The target is the putative ribonuclease VapC4 from Candidatus Altarchaeales.

Target sequence: MCCVLCFFTYFIMKKVIIDTNFLLIPEKFHLDIFYEISLLVPGCEFIVMDGTFRELEGIKKDRNAANISLKILEKFKDKYTVYESNKDKNYKTVDEEILDVANDNSFIVCTDDKDLKRKLKEIDVGTITLKHKSRIDFG

Starting nanobody, numbered sequentially along its chain: DVQLQESGGGLVQAGGSLRLSCAASGSVSSFYAMGWWRQAPGKEREFVARIASNGNTYLADSVKGRFTISIDSAENTLALQMNRLKPEDTAVYYCFAASSDTYWGQGTQVTVSS

In silico complex, binder last:
């Protein structure tokens, strides 16, 4: 039996952090990642770290790849909110910030970065990744 | 670097309690999380509990309501209070501390007899 009170308390919004390489999946593999993530995590809020923009804007060597990522972020700007960095923290990388922020039960991280994925799993934080170059799933 | 040492393991009857401790030493830095994993013989390593830098705790469903995780800031130690122990809780318990890397203890044996 699902009472009204139980239904409201069960409706806890999950926050899904999407790293930049994951945003390349729609063009590369013709997947609507926002739709696919919504099937896995109904009602989630999509999050992109503000440090991701600074890292991409600072890339000089691989300008084409950085420009593609920035265009993807611009194309999908209505689909996500930007997580503002805690200015009292001095993170060396966006991955370091993700590990600290996502340590909350309300976060799941979408990433294909093997090192970040391993570190998240070591602290039992849920991850979503591309599987078989054709679909996304927990794992 | 950072060394973690577990203590408090041992043999206990089903329904009993144990308290595990994890002391950190060496070049201690800020951790994003501290917690416990366990591994029973012939099984995969299993998450038990963690405490985040903001103080929030998360416990695996299998131990929720029976185990409590805490940090003793005066002693700089992580603790796992294990109540109503079951034979299924028998495992080696490993402390971890996560920062730029994840550090692991050597483990302490917990054995729950029927």
């Amino acid at each position: 039996m699902c009472c009204v009170l139980c239904f409201f308390t069960y409706f806890i919004m999950k926050k899904v952090i999407i790293d930049t390489n994951f945003l390349l999946i729609p063009e590369k593999f013709h997947l609507d990642i926002f739709y696919e993530i919504s099937l896995l995590v109904p009602g989630c809020e999509f999050i992109v770290m503000d440090g991701t923009f600074r890292e991409l804007e600072g890339i000089k060597k691989d300008r084409n790849a950085a420009n593609i990522s920035l265009k993807i972020l611009e194309k999908f700007k209505d689909k996500y909110t930007v997580y503002e960095s805690n200015k009292d923290k001095n993170y060396k990388t966006v991955d370091e910030e993700i590990l600290d922020v996502a340590n909350d039960n309300s976060f799941i991280v979408c990433t294909d970065d093997k090192d970040l994925k391993r570190k998240l799993k070591e602290i039992d934080v849920g991850t979503i990744t591309l599987k078989h170059k054709s679909r996304i799933d927990f794992g | 670097d950072v060394q973690l040492q577990e203590s408090g393991g041992g043999l206990v009857q089903a329904g009993g309690s144990l308290r595990l401790s994890c002391a950190a030493s060496g070049s201690v830095s800020s951790f994003y999380a501290m917690g416990w994993w366990r591994q029973a013989p012939g099984k995969e390593r299993e998450f038990v509990a963690r405490i985040a830098s903001n103080g929030n705790t998360y416990l695996a469903d299998s131990v929720k309501g029976r185990f409590t995780i805490s940090i003793d800031s005066a002693e700089n130690t992580l603790a796992l209070q294990m109540n109503r122990l079951k034979p299924e809780d028998t495992a080696v318990y490993y402390c971890f501390a996560a920062s730029s890397d994840t550090y692991w203890g050597q483990g302490t044996q917990v054995t729950v007899s029927s």

All structures and outcomes here come from computed predictions rather than measurements.

In the first round, N56V, applied to the starting nanobody, yields a much looser predicted binder. The binder's Asn56, in CDR2, only grazes target Asp104, yet with valine there the model cannot place the nanobody reliably. So slight a contact does not explain so large a loss. The starting design remains the parent, the best design so far, on which each mutation is made.

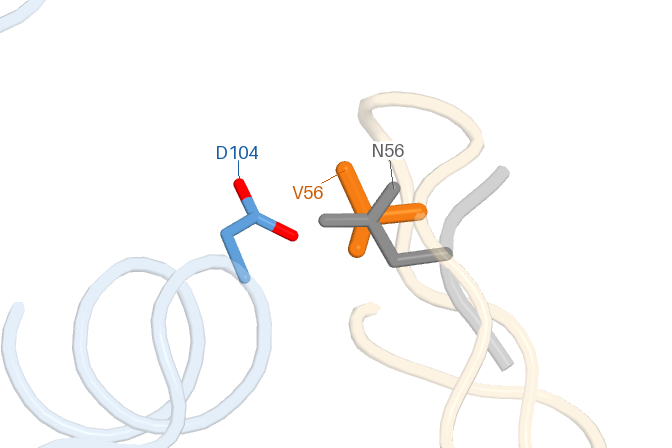
N56V beside target Asp104, with the old side chain in gray, the new one in orange and the target in blue. Only one of the repeated predictions is pictured each time, with dashes for its possible hydrogen bonds; some don't hold up in repeat predictions, and the text doesn't count them.

Round two sets the A33D variant against the parent: the variant is predicted to bind far more weakly. Ala33 in CDR1 lies at the edge of contact with target Asn103 and Ile123, and the variant has no dependable bound structure. A carboxylate is costly to strip of water, so it may fit poorly beside the nonpolar isoleucine. Alanine stays.

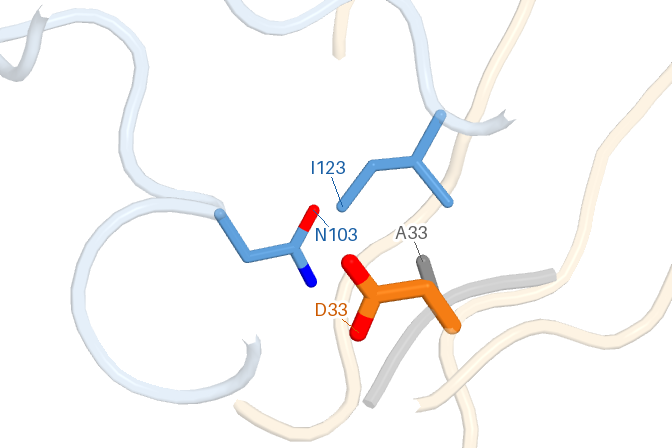
A33D, overlaid on the parent's pose, with target Asn103 and Ile123.

For S53Y, the computed call is much worse. Ser53 in CDR2 hydrogen-bonds to target Asp100, whereas the tyrosine variant finds no convincing way to dock and is dropped. The mutation both removes a short hydrogen-bond donor and adds a large ring, and this round alone cannot separate the two effects.

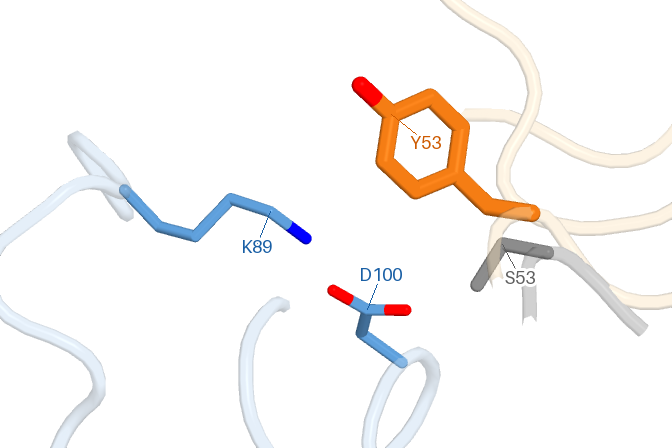
S53Y with target Lys89 and Asp100.

For T102N, the model expects binding to fall sharply. Thr102 in CDR3 both hydrogen-bonds to target Glu122 and rests against it; with asparagine, the binding mode becomes uncertain. Asparagine can also donate hydrogen bonds, but its flat amide probably cannot reproduce the joint fit of threonine's hydroxyl and methyl groups. The parent is unchanged.

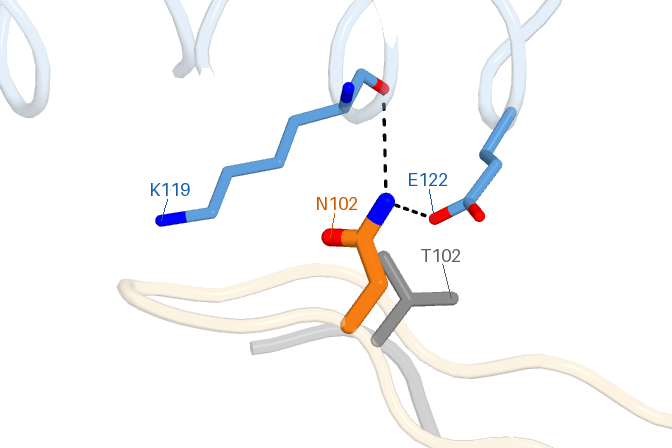
T102N with target Lys119 and Glu122.

By the model's reckoning, the A98L variant is a stronger binder than the parent. Ala98 in CDR3 scarcely reaches target Ile123, while leucine lies against both Ile123 and Leu99, two helical residues of the target. The longer side chain plausibly buries nonpolar surface that alanine leaves uncovered. Elsewhere, binder Tyr32 now meets target Tyr91, and binder Asp101 gains a salt bridge to target Arg118. This variant becomes the parent.

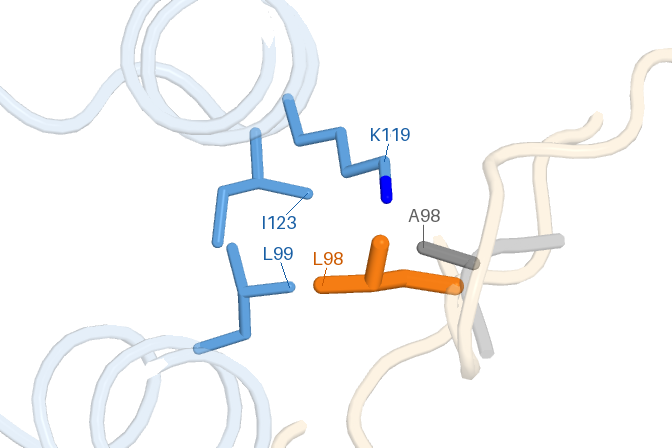
A98L with target Leu99, Lys119 and Ile123.

For the D101G variant, predicted binding deteriorates severely. In the parent, Asp101 of CDR3 pairs with target Arg118, although it also sits near the like-charged target Glu122. Glycine removes both attraction and repulsion, and no well-defined complex emerges. The aspartate seems helpful on balance, and glycine may also make the loop too flexible. Asp101 is kept.

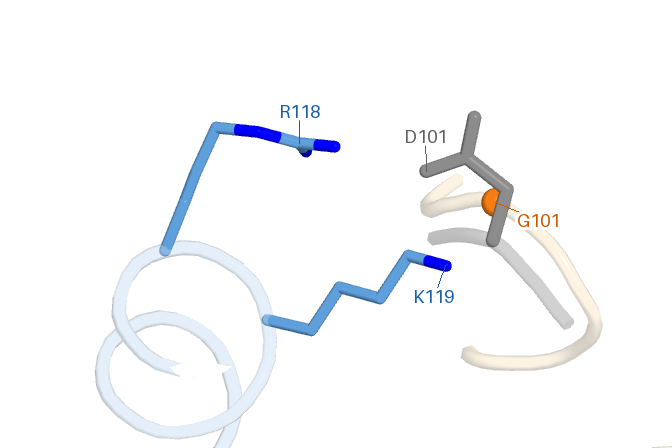
D101G with target Arg118 and Lys119.

R50I, applied to the same parent, yields a far looser binder in the model. Arg50 in CDR2 hydrogen-bonds to the backbones of target Asn103 and Ile123, and it also bonds to the Asn103 side chain and leans on that residue. Isoleucine is shorter and its side chain has no donors, which likely explains why the variant cannot be docked with confidence. It is set aside.

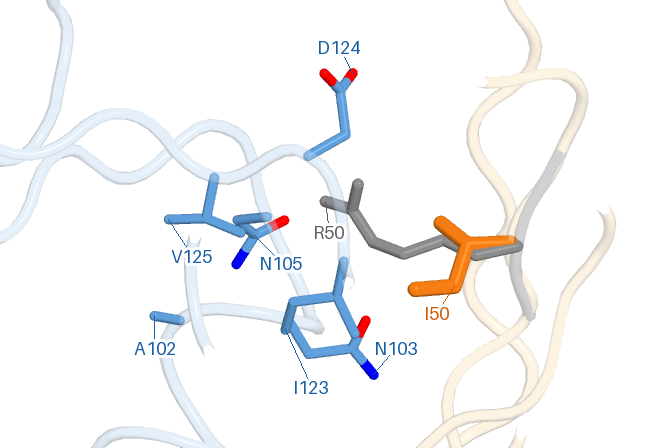
R50I, overlaid on the parent's pose, with target residues including Asn103, Asn105, Ile123 and Asp124.

Next, the A52N variant versus the parent: they are predicted to bind about the same. Ala52 in CDR2 sits against target Asn103, and asparagine does likewise without adding a hydrogen bond. The site apparently accommodates a modest polar group but gains nothing from it, so the parent keeps alanine.

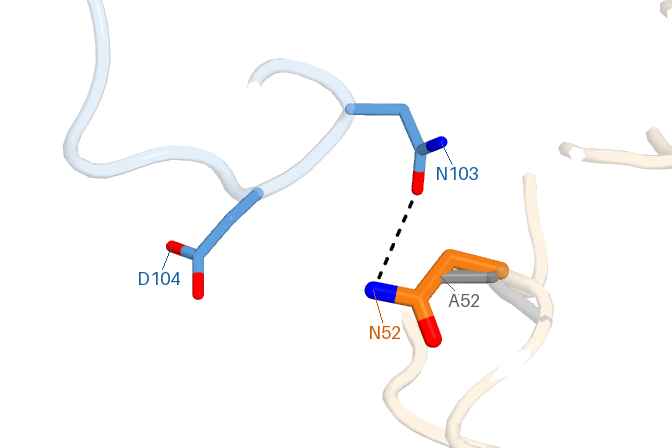
A52N with target Asn103 and Asp104.

The predicted call on S100F is far worse. Ser100 in CDR3 hydrogen-bonds through its backbone to target Lys119, while the variant's position on the target is unresolved. Phenylalanine could in principle make the same backbone bond, so the inference is that its bulk disturbs how the loop sits. Serine stays.

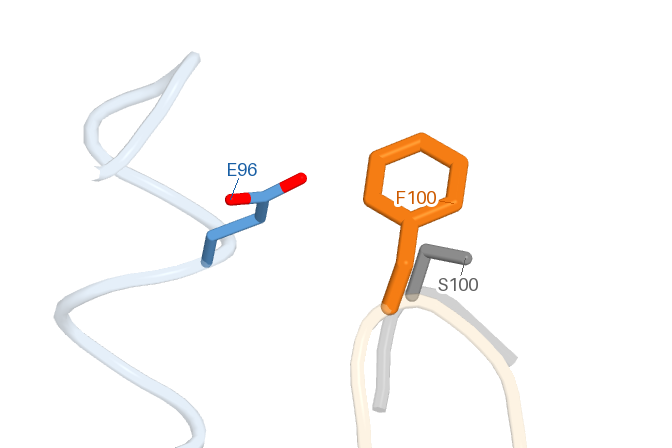
S100F with target Glu96.

For F96Y, the model expects binding to drop steeply. Phe96 in CDR3 presses against target Ile123, and one added hydroxyl leaves the nanobody without a trustworthy placement. That group may crowd a close nonpolar contact or be buried without a partner. The mutation is not carried forward.

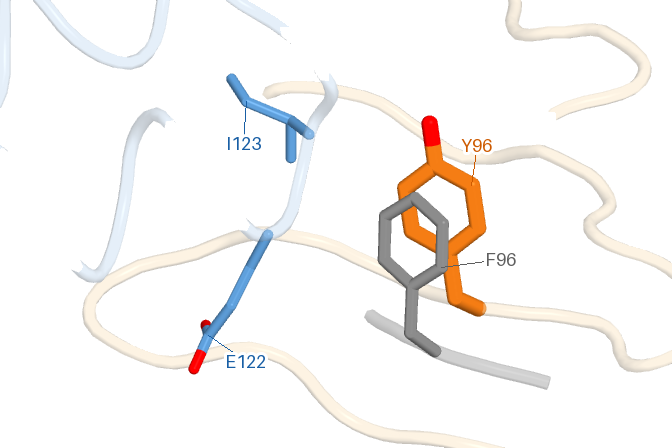
F96Y with target Glu122 and Ile123.

The model reckons the D101S variant a weaker binder than the parent. Serine gives up the salt bridge to target Arg118 and makes no lasting contact of its own; a new contact between binder Tyr58 and target Asn103 does not make up the difference. The loss is milder than with glycine, perhaps because a small polar side chain better preserves the shape of CDR3. Aspartate is retained.

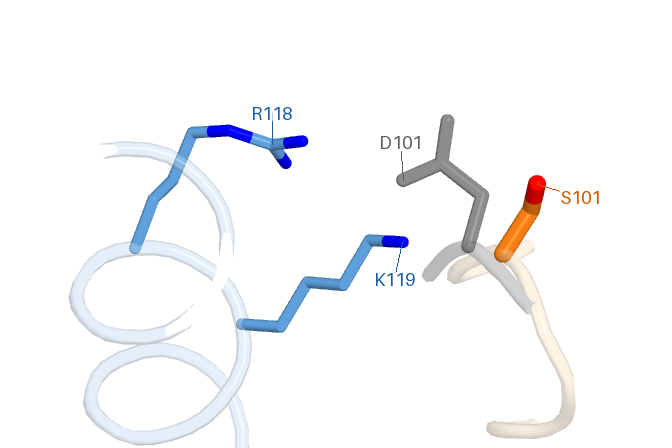
D101S with target Arg118 and Lys119.

For the A52L variant, binding is expected to deteriorate greatly. Where the binder's alanine fits against target Asn103, leucine gives no reliable complex and is discarded. Since the similarly sized asparagine is tolerated, size alone is an unlikely cause. Leucine's forked, nonpolar tip may suit this polar patch less well than a flat amide.

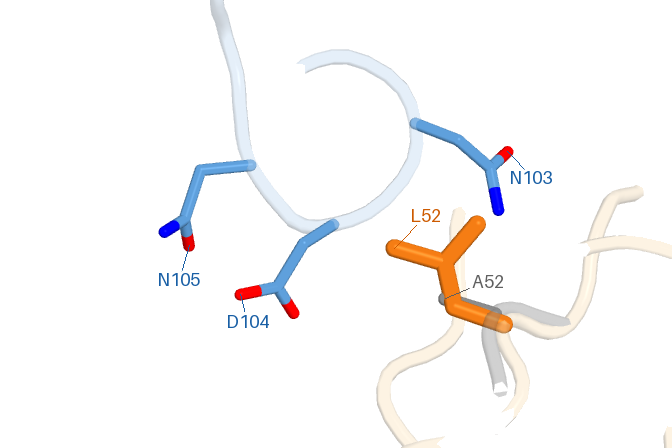
A52L, overlaid on the parent's pose, with target Asn103, Asp104 and Asn105.

S53G yields a binder computed to be roughly equivalent to the parent. Glycine loses the hydrogen bond to target Asp100, and binder Tyr58 loses its contact with target Asp104. The serine's bond thus looks dispensable, which points to bulk as the trouble with tyrosine at position 53. With no gain, the parent stands.

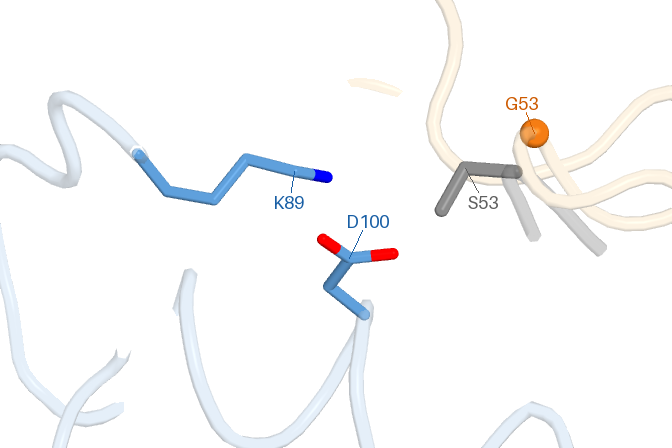
S53G with target Lys89 and Asp100.

Now the Y58K variant versus the parent: the variant is predicted to bind more tightly. Tyr58 in CDR2 lies against target Asp104 and Asn105 and hydrogen-bonds to the latter's backbone. Lysine turns instead to Asp124 in a target loop, lying along it, bonding to its backbone and forming a salt bridge. This charge pairing is a plausible source of the gain.

Other contacts shift too. Binder Thr57 gains a backbone hydrogen bond to target Asn105 and binder Leu98 reaches target Lys119, while binder Arg50 loses its bond to the backbone of target Ile123. Y58K joins A98L in the new parent.

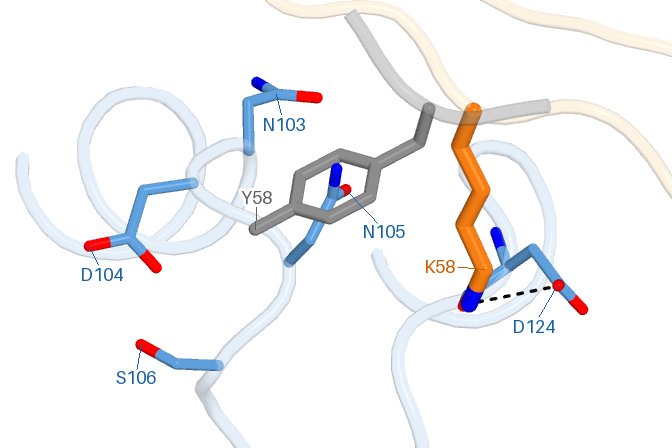
Y58K with target residues including Asp104, Asn105 and Asp124.

For S99V, the modelled call is no real difference. Ser99 in CDR3 merely brushes target Leu99, and valine holds no consistent contact, so this side chain seems peripheral. Binder Trp37 picks up target Lys121 and binder Arg50 regains its bond to target Ile123, without evident benefit. Serine is kept.

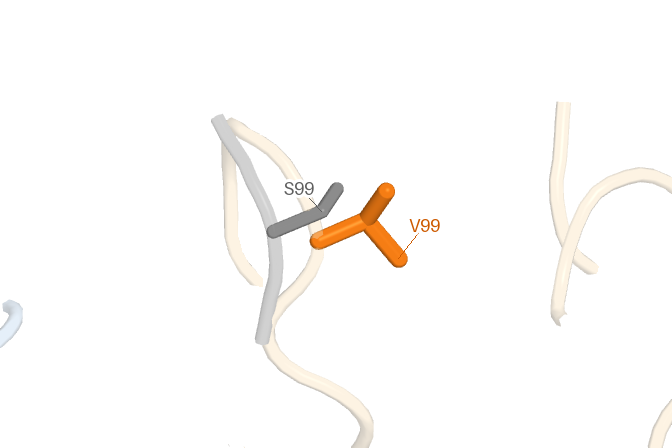
S99V, with no target residue near enough to be drawn.

For D101F, the model expects binding to fall heavily, and the variant has no clear docking position. In the current parent, Asp101 only skims target Lys119 and no longer shows the salt bridge, so direct contacts do not explain the loss. Taken with the glycine and serine results, this suggests that aspartate may also support the conformation of CDR3.

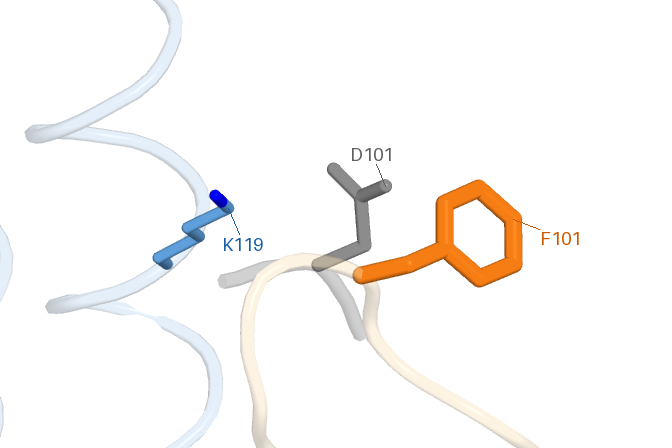
D101F with target Lys119.

The best design overall carries Y58K and A98L. It is predicted to bind far better than the starting nanobody, with moderate confidence in the modelled interface.

Final sequence: DVQLQESGGGLVQAGGSLRLSCAASGSVSSFYAMGWWRQAPGKEREFVARIASNGNTKLADSVKGRFTISIDSAENTLALQMNRLKPEDTAVYYCFALSSDTYWGQGTQVTVSS

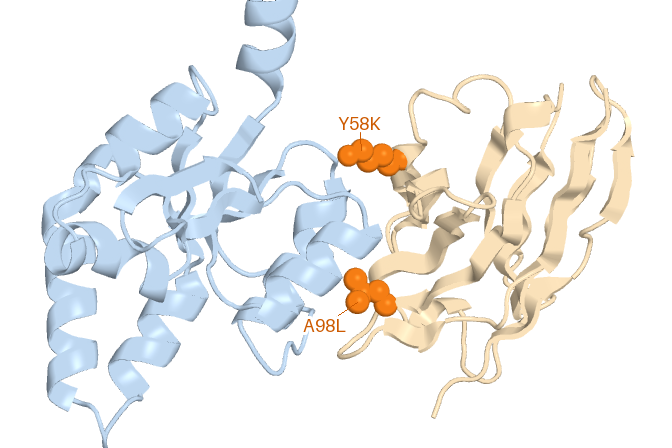
The final complex, with the target in pale blue, the binder in pale orange and the Y58K and A98L side chains as orange spheres.

Against this target, the predictions favor a nonpolar center flanked by polar contacts. Binder Phe96 and Leu98 cover target Ile123, with the leucine extending to Leu99 and Lys119. In CDR2, long basic side chains are preferred: Arg50 to hydrogen-bond with target Asn103 and Asn105, and Lys58 to pair with target Asp124. Binder Thr102 supplies a compact hydrogen-bond partner for target Glu122. The binder's other aromatic contacts, untested by mutation, are Trp37 and Trp104 on Glu122, Phe47 on Asp124, and Tyr32 across Tyr91, Glu96, Leu99 and Asp100.

The predictions also favor keeping binder Asn56 and Asp101, although neither makes much contact in the final model. They disfavor aspartate at binder position 33, leucine at 52, large rings at 53 or 100, and an added hydroxyl at 96. Asparagine at 52, glycine at 53 and valine at 99 are tolerated but bring no predicted gain.